Designing a minibinder against a bacterial diadenosine hexaphosphate hydrolase

The target is a bacterial diadenosine hexaphosphate hydrolase, an enzyme that cleaves dinucleoside polyphosphates. The site spans a helix and neighbouring strands, where valines lie among charged side chains.

Target sequence: MATPDFLRAVRESAGHQLLFLPGVTAIVFDDEGQVLLGRRSDTGLWAVIGGIPEPGEQPAVCAVREVYEETAVRCVVERVVLVEARPPIQYPNGDKCQFMDITMRCRAVGGEARVNDDESLEVGWFALDALPELEEFGLFRIKQASSEAPTWFAPGE

Starting binder sequence: GKLSDEEIQKKVDEREEKIIAHLKEKHGDDYKSSDEYQAFRTTVYPVFAQVIDEPDEDDVKYILEVVKYLKEKLGSEADFFTKVLLELLN

The 90-residue binder meets the site with its second and third helices. All structures and binding effects here come from computer prediction, not from experiments. Each mutant makes replacements in the running best binder and is compared with it.

What happens with E65N, in the third helix, where the binder's Glu65 rests against target Val109?

Prediction: The mutant comes out ahead and becomes the running best. Asn65 keeps the contact and adds a hydrogen bond to the backbone of target Val109. An amide can donate a hydrogen bond, which a carboxylate cannot, and this probably suits the strand.

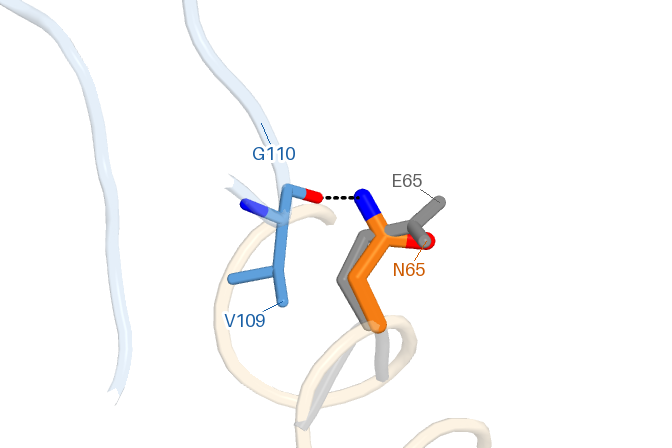
E65N beside target Val109 and Gly110, with the old side chain gray, the new one orange and target residues blue. Dashes in these pictures mark polar contacts in a single prediction; only those that persist from model to model count as bonds in the text.

How do T43V, P46Y and N65W fare together? In the second helix, Thr43 touches target Val76 and hydrogen-bonds to the target's Val77 backbone, while Pro46 sits against target Ala60, Val61 and Val64. Asn65 bonds to target Val109.

Prediction: They fall far behind, with no reliable placement on the target. Two large rings may crowd the interface, and valine lacks threonine's hydroxyl, but these effects cannot be separated.

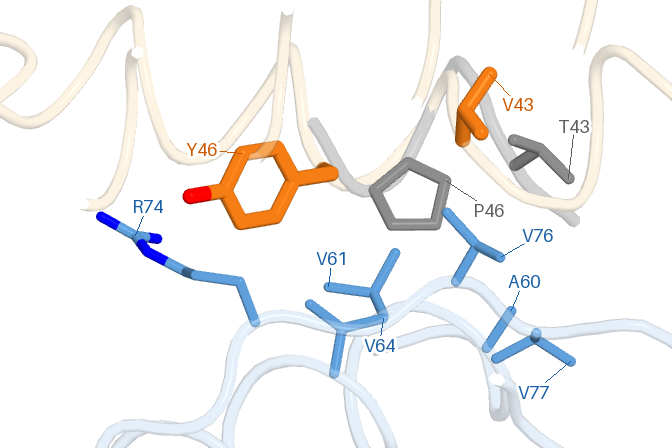
P46Y and T43V laid onto the earlier pose, near target Ala60, Val61, Val64 and Val76.

What follows from P46R, Y62M, Y69H and E72A? Pro46 lies on the target helix. In the binder's third helix, Tyr62 touches target Arg74 and Val109 and bonds to the target's Cys75 backbone. Tyr69 contacts target Val76, Glu78 and Arg107, hydrogen-bonding to the glutamate, and Glu72 grazes that arginine.

Prediction: This mutant comes out far behind, and its position is uncertain. Putting a charge on a nonpolar patch while removing two tyrosines plausibly disturbs both contact helices.

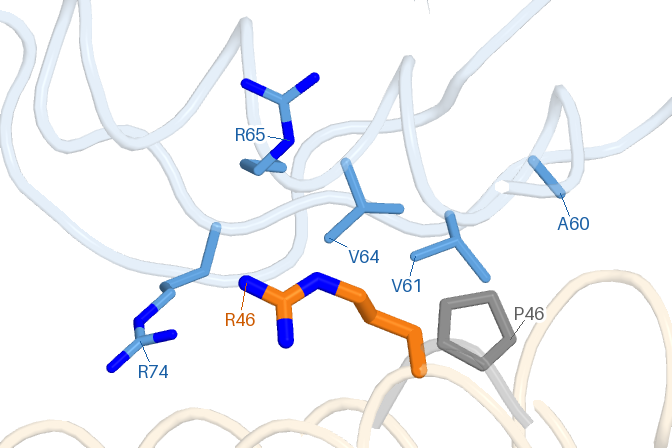
P46R laid onto the earlier pose, near target Ala60, Val61 and Val64.

Where do R41Q, T42I and Y62E leave the design? In the second helix, Arg41 brushes target Gln58 and Ala60, and Thr42 touches target Val77 and bonds to its backbone. Tyr62 spans target Arg74, Cys75 and Val109.

Prediction: Far behind, without a dependable model of the complex. Isoleucine cannot supply threonine's side-chain hydrogen bond, and glutamate offers no ring for packing; either could matter.

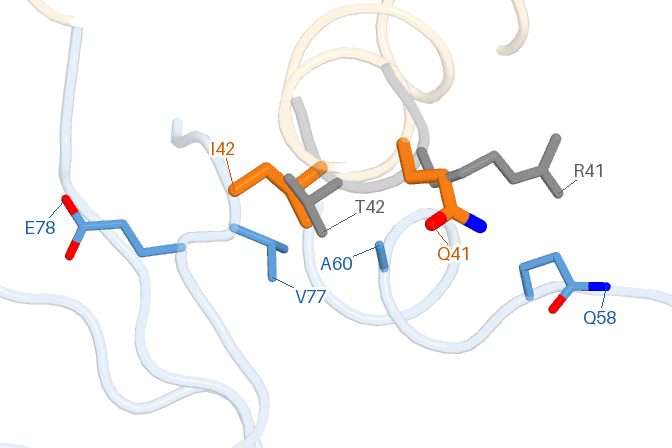
T42I and R41Q laid onto the earlier pose, near target Gln58, Ala60 and Val77.

What about T42N, T43A and K61D? Both threonines bond to the target's Val77 backbone, Thr43 also touches target Val76, and the binder's Lys61, in the third helix, makes no lasting contact.

Prediction: The mutant comes out ahead, and all three replacements are carried forward. Asn42 rests on target Val77, pairs with it backbone to backbone, and bonds to the target's Glu78 backbone. Ala43 still touches target Val76. This fit to the strand may outweigh the losses elsewhere: Tyr62 lets go of target Cys75 and Val109, and Tyr69 loses its bond to target Glu78.

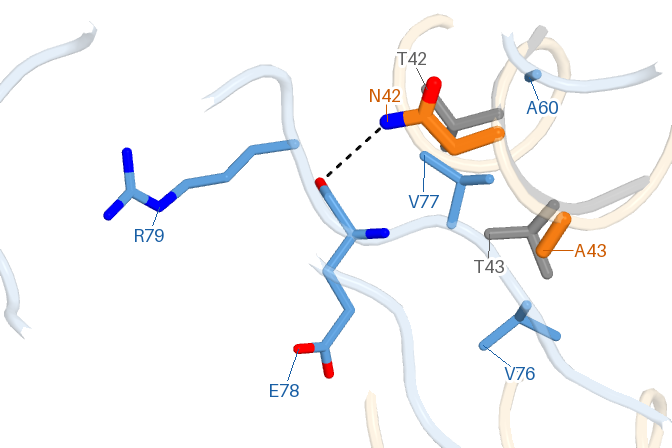
T42N and T43A beside target Val76, Val77 and Glu78.

How does the second helix take A43L, Y45A, A49F and Q50K? Ala43 touches target Val76, Tyr45 and Ala49 meet target Val61, and Gln50 lies against target Val64 and Arg65.

Prediction: The design drops far behind and finds no convincing docking position. Added bulk, a lost ring and a lysine near a target arginine are all possible causes.

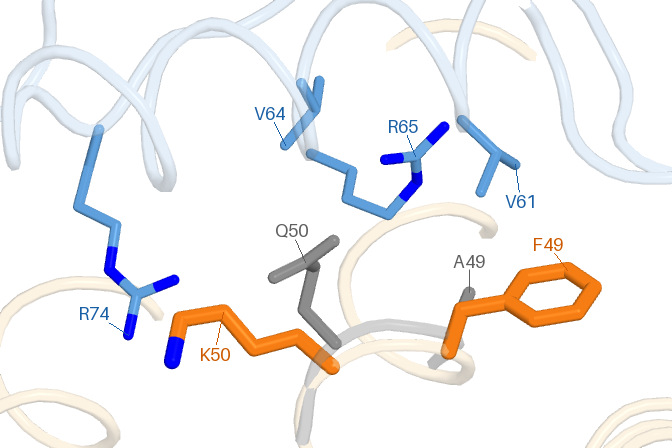
A49F and Q50K laid onto the earlier pose, near target Val61, Val64 and Arg65.

What does Y62F do alone, when Tyr62 currently rests only on target Arg74?

Prediction: It comes out far behind, with no trustworthy placement. Only a hydroxyl is removed, which suggests that this group matters. However, it makes no steady bond to the target in the running best, so the contacts do not explain the drop.

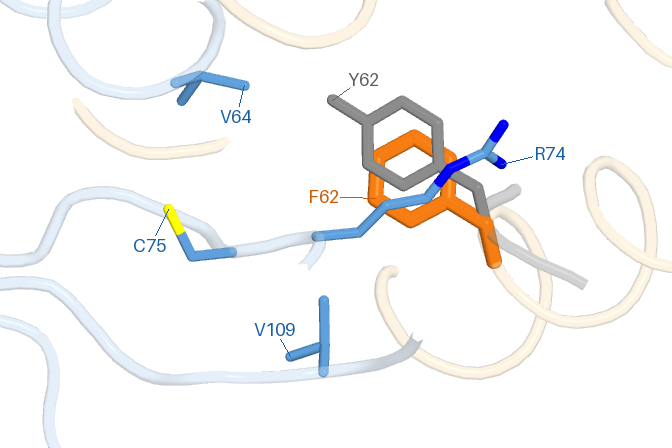
Y62F beside target Val64, Arg74, Cys75 and Val109.

What comes of P46D, Q50Y and D59E? Pro46 and Gln50 lie along the target helix, and Asp59, in the binder's third helix, forms a salt bridge with target Arg74.

Prediction: The mutant lands far behind, its binding arrangement unresolved. Covering an aspartate with nonpolar side chains is likely to be costly, although the bulkier tyrosine or longer glutamate may contribute.

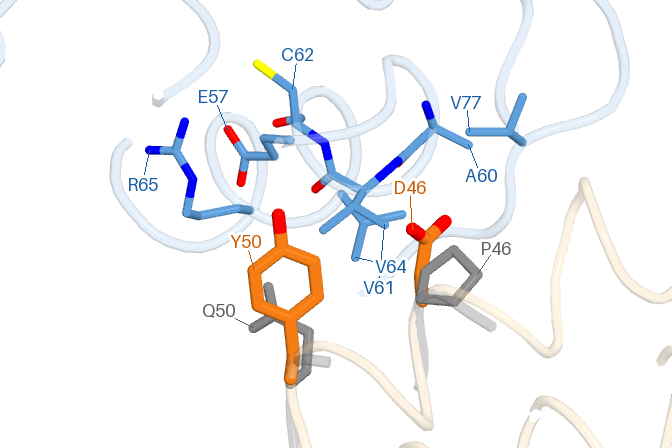
Q50Y and P46D laid onto the earlier pose, near target Ala60, Val61, Val64 and Arg65.

How do I19V, R41Q, A49V and Y62F compare? Ile19, in the first helix, has no steady target partner. Arg41 skims target Gln58 and Ala60, Ala49 touches target Val61, and Tyr62 touches target Arg74.

Prediction: They come out behind. Val19 stays out of contact, Gln41 grazes target Ala60, Val49 keeps target Val61, and Phe62 meets target Arg74 and Val109. The setback is smaller than for Y62F alone, so the other replacements may partly compensate.

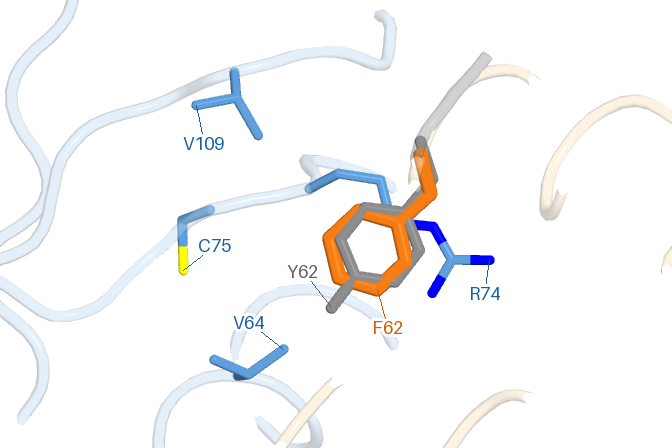
Y62F with target Val64, Arg74, Cys75 and Val109.

What is the effect of N42Y, A43V, V60I and Y62W? Asn42 bonds to the backbone of target Val77 and Glu78, Ala43 meets target Val76, and Tyr62 meets target Arg74. The binder's Val60, in the third helix, has no stable contact.

Prediction: This set finishes far behind. Tyr42 lies against target Val77 and Met104 without either backbone bond, Val43 keeps target Val76, Trp62 touches target Val64 and Arg74, and Ile60 remains uninvolved. New hydrogen bonds from Gln50 to target Val61 and from Tyr69 to target Glu78 apparently cannot offset the lost strand pairing or the larger rings.

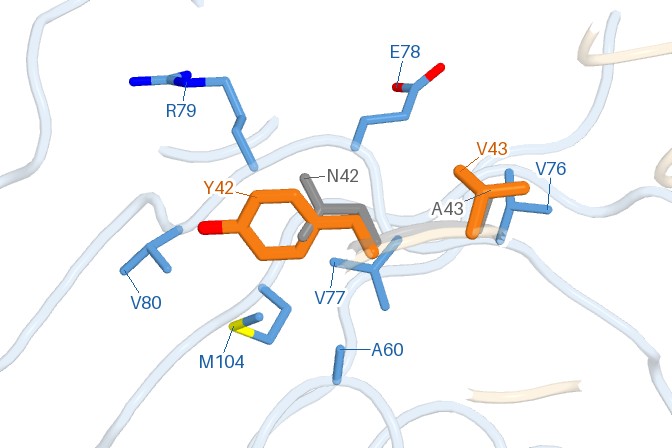
N42Y and A43V beside target Val76, Val77, Glu78 and Met104.

Where do A43M, P46A, D58H and V66I lead? Ala43 touches target Val76 and Pro46 the target helix. In the third helix, Asp58 brushes target Tyr68, and Val66 brushes target Val76 and Val109.

Prediction: The mutant trails far behind and cannot be placed with confidence. Losing proline's fit is one possible reason, but no replacement is isolated here.

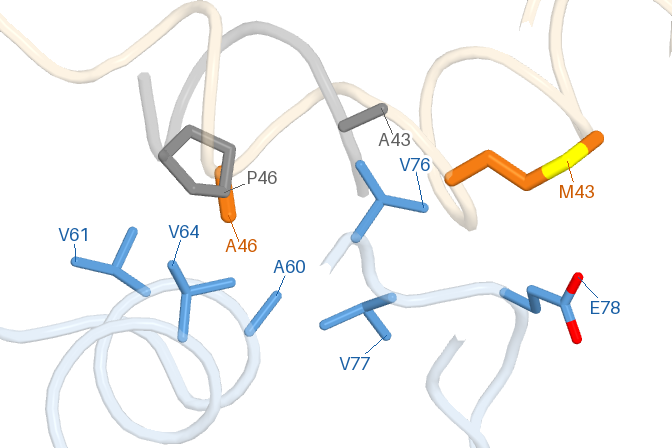
P46A and A43M beside target Ala60, Val61, Val64 and Val76.

And A43M by itself, replacing the alanine that touches target Val76?

Prediction: It comes out behind, though less so than the preceding combination. Met43 keeps that contact, Val66 now also presses on target Val76, and Tyr69 regains its bond to target Glu78. These gains do not explain the result; perhaps the long side chain fits awkwardly so near the strand.

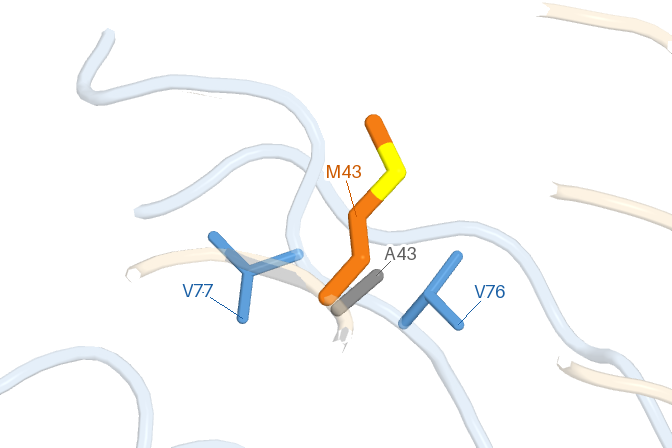
A43M beside target Val76 and Val77.

What happens with A49V, Q50N and Y62F? Ala49 contacts target Val61, Gln50 contacts target Val64 and Arg65, and Tyr62 contacts target Arg74.

Prediction: The trio ends up behind. Val49 stays on target Val61, Asn50 touches only target Arg65, and Phe62 reaches target Val64, Arg74 and Val109. Every Phe62 mutant has trailed, which points toward the missing hydroxyl.

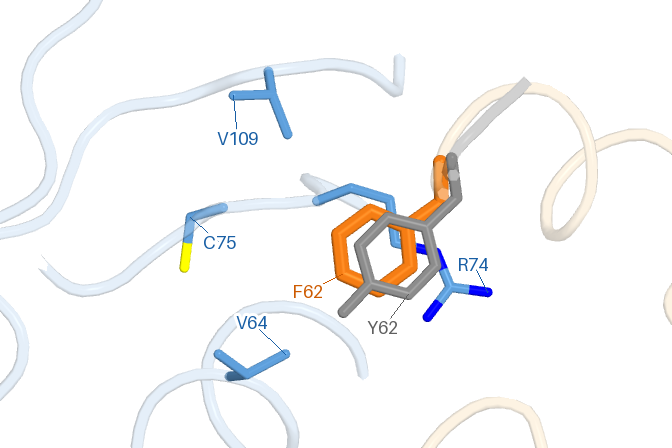
Y62F near target Val64, Arg74, Cys75 and Val109.

How do I8K, Q50N, I52P and L88Q fare? Gln50 rests on target Val64 and Arg65. The binder's Ile8 (first helix), Ile52 (a loop) and Leu88 (fourth helix) make no persistent target contact.

Prediction: This mutant comes out ahead and becomes the running best. Asn50 touches target Arg65 and bonds to the target's Val61 backbone, while Tyr62 recovers its bond to target Cys75 and its contact with target Val109. The other new residues stay off the target. Asn50 lacks its bond in the preceding mutant, so context seems to matter, possibly through Pro52 shaping the loop; no single replacement can take the credit.

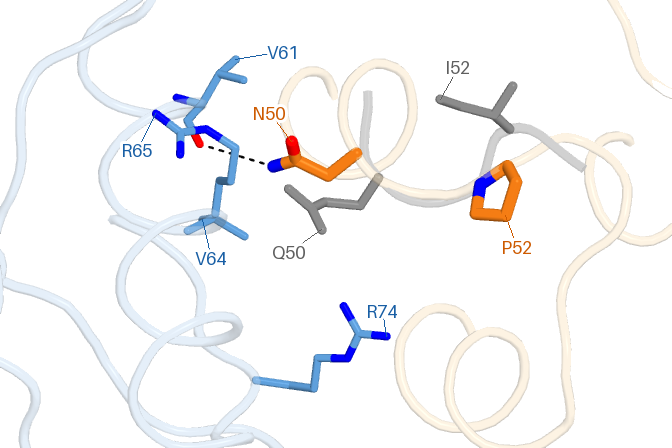
Q50N and I52P with target Val61, Val64, Arg65 and Arg74.

What does Y62W do, now that Tyr62 touches target Arg74 and Val109 and bonds to the target's Cys75 backbone?

Prediction: It puts the design far behind. Trp62 lies against target Val64 and Arg74 but gives up target Cys75 and Val109. A larger ring seems no substitute for tyrosine's shape and hydroxyl.

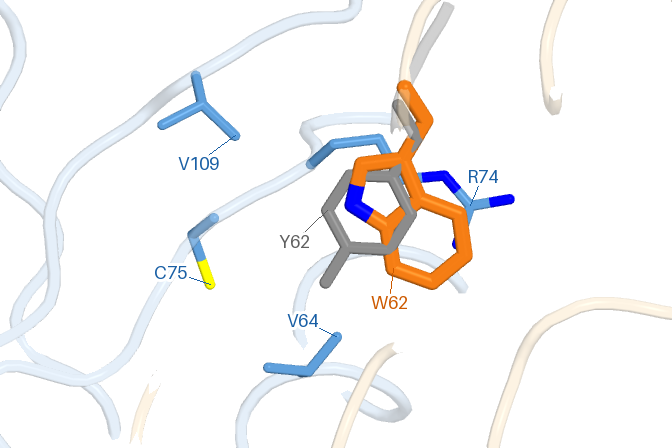
Y62W beside target Val64, Arg74, Cys75 and Val109.

What about N42E, where Asn42 hydrogen-bonds to the backbone of target Val77 and Glu78?

Prediction: The mutant comes out far behind. Glu42 touches both residues but bonds to neither. Its side chain is longer, lacks the amide donor and may be repelled by target Glu78.

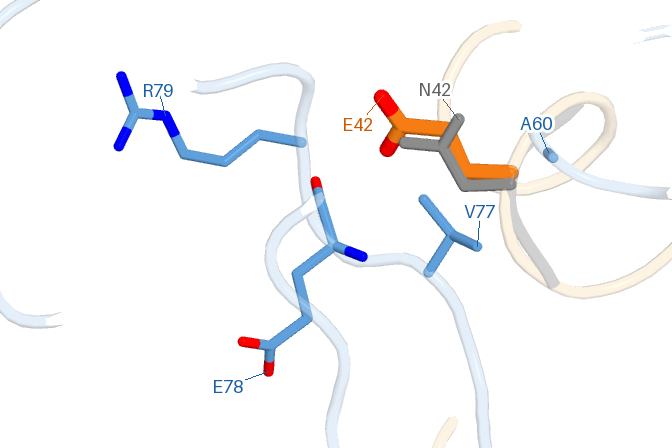
N42E beside target Ala60, Val77, Glu78 and Arg79.

The overall best carries I8K, T42N, T43A, Q50N, I52P, K61D, E65N and L88Q. It comes out far ahead of the start in the prediction, with a confidently modelled interface.

Final binder sequence: GKLSDEEKQKKVDEREEKIIAHLKEKHGDDYKSSDEYQAFRNAVYPVFANVPDEPDEDDVDYILNVVKYLKEKLGSEADFFTKVLLEQLN

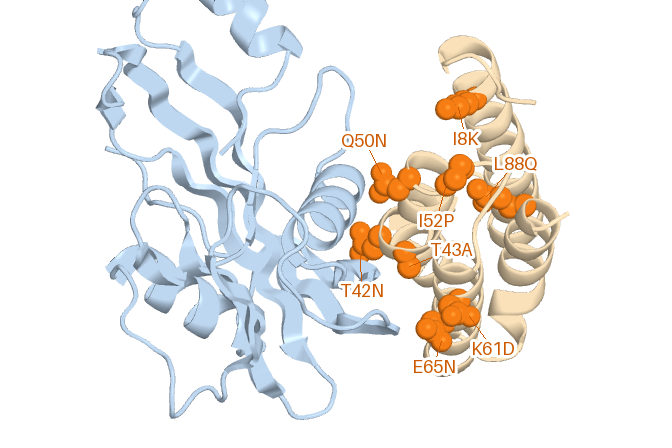
The whole final complex, with the target pale blue, the binder pale orange and side chains that differ from the start as orange spheres.

For this target, the predictions favor neutral polar side chains that hydrogen-bond to its backbone: Asn42 to target Val77 (through its own backbone) and Glu78, Asn50 to target Val61, Tyr62 to target Cys75, and Asn65 to target Val109. They also favor compact nonpolar contacts, with Ala43 on target Val76, and Pro46 and Ala49 joining Tyr45 on the target helix. Tyr69 covers target Val76 and Arg107, while Asp59 and Glu72 form salt bridges with target Arg74 and Arg107, respectively.

The clearest things to avoid, each predicted from a single replacement, are glutamate at binder position 42, methionine at 43, and phenylalanine or tryptophan at 62. Keeping Pro46 also looks prudent, although every mutant that replaces it carries other changes too.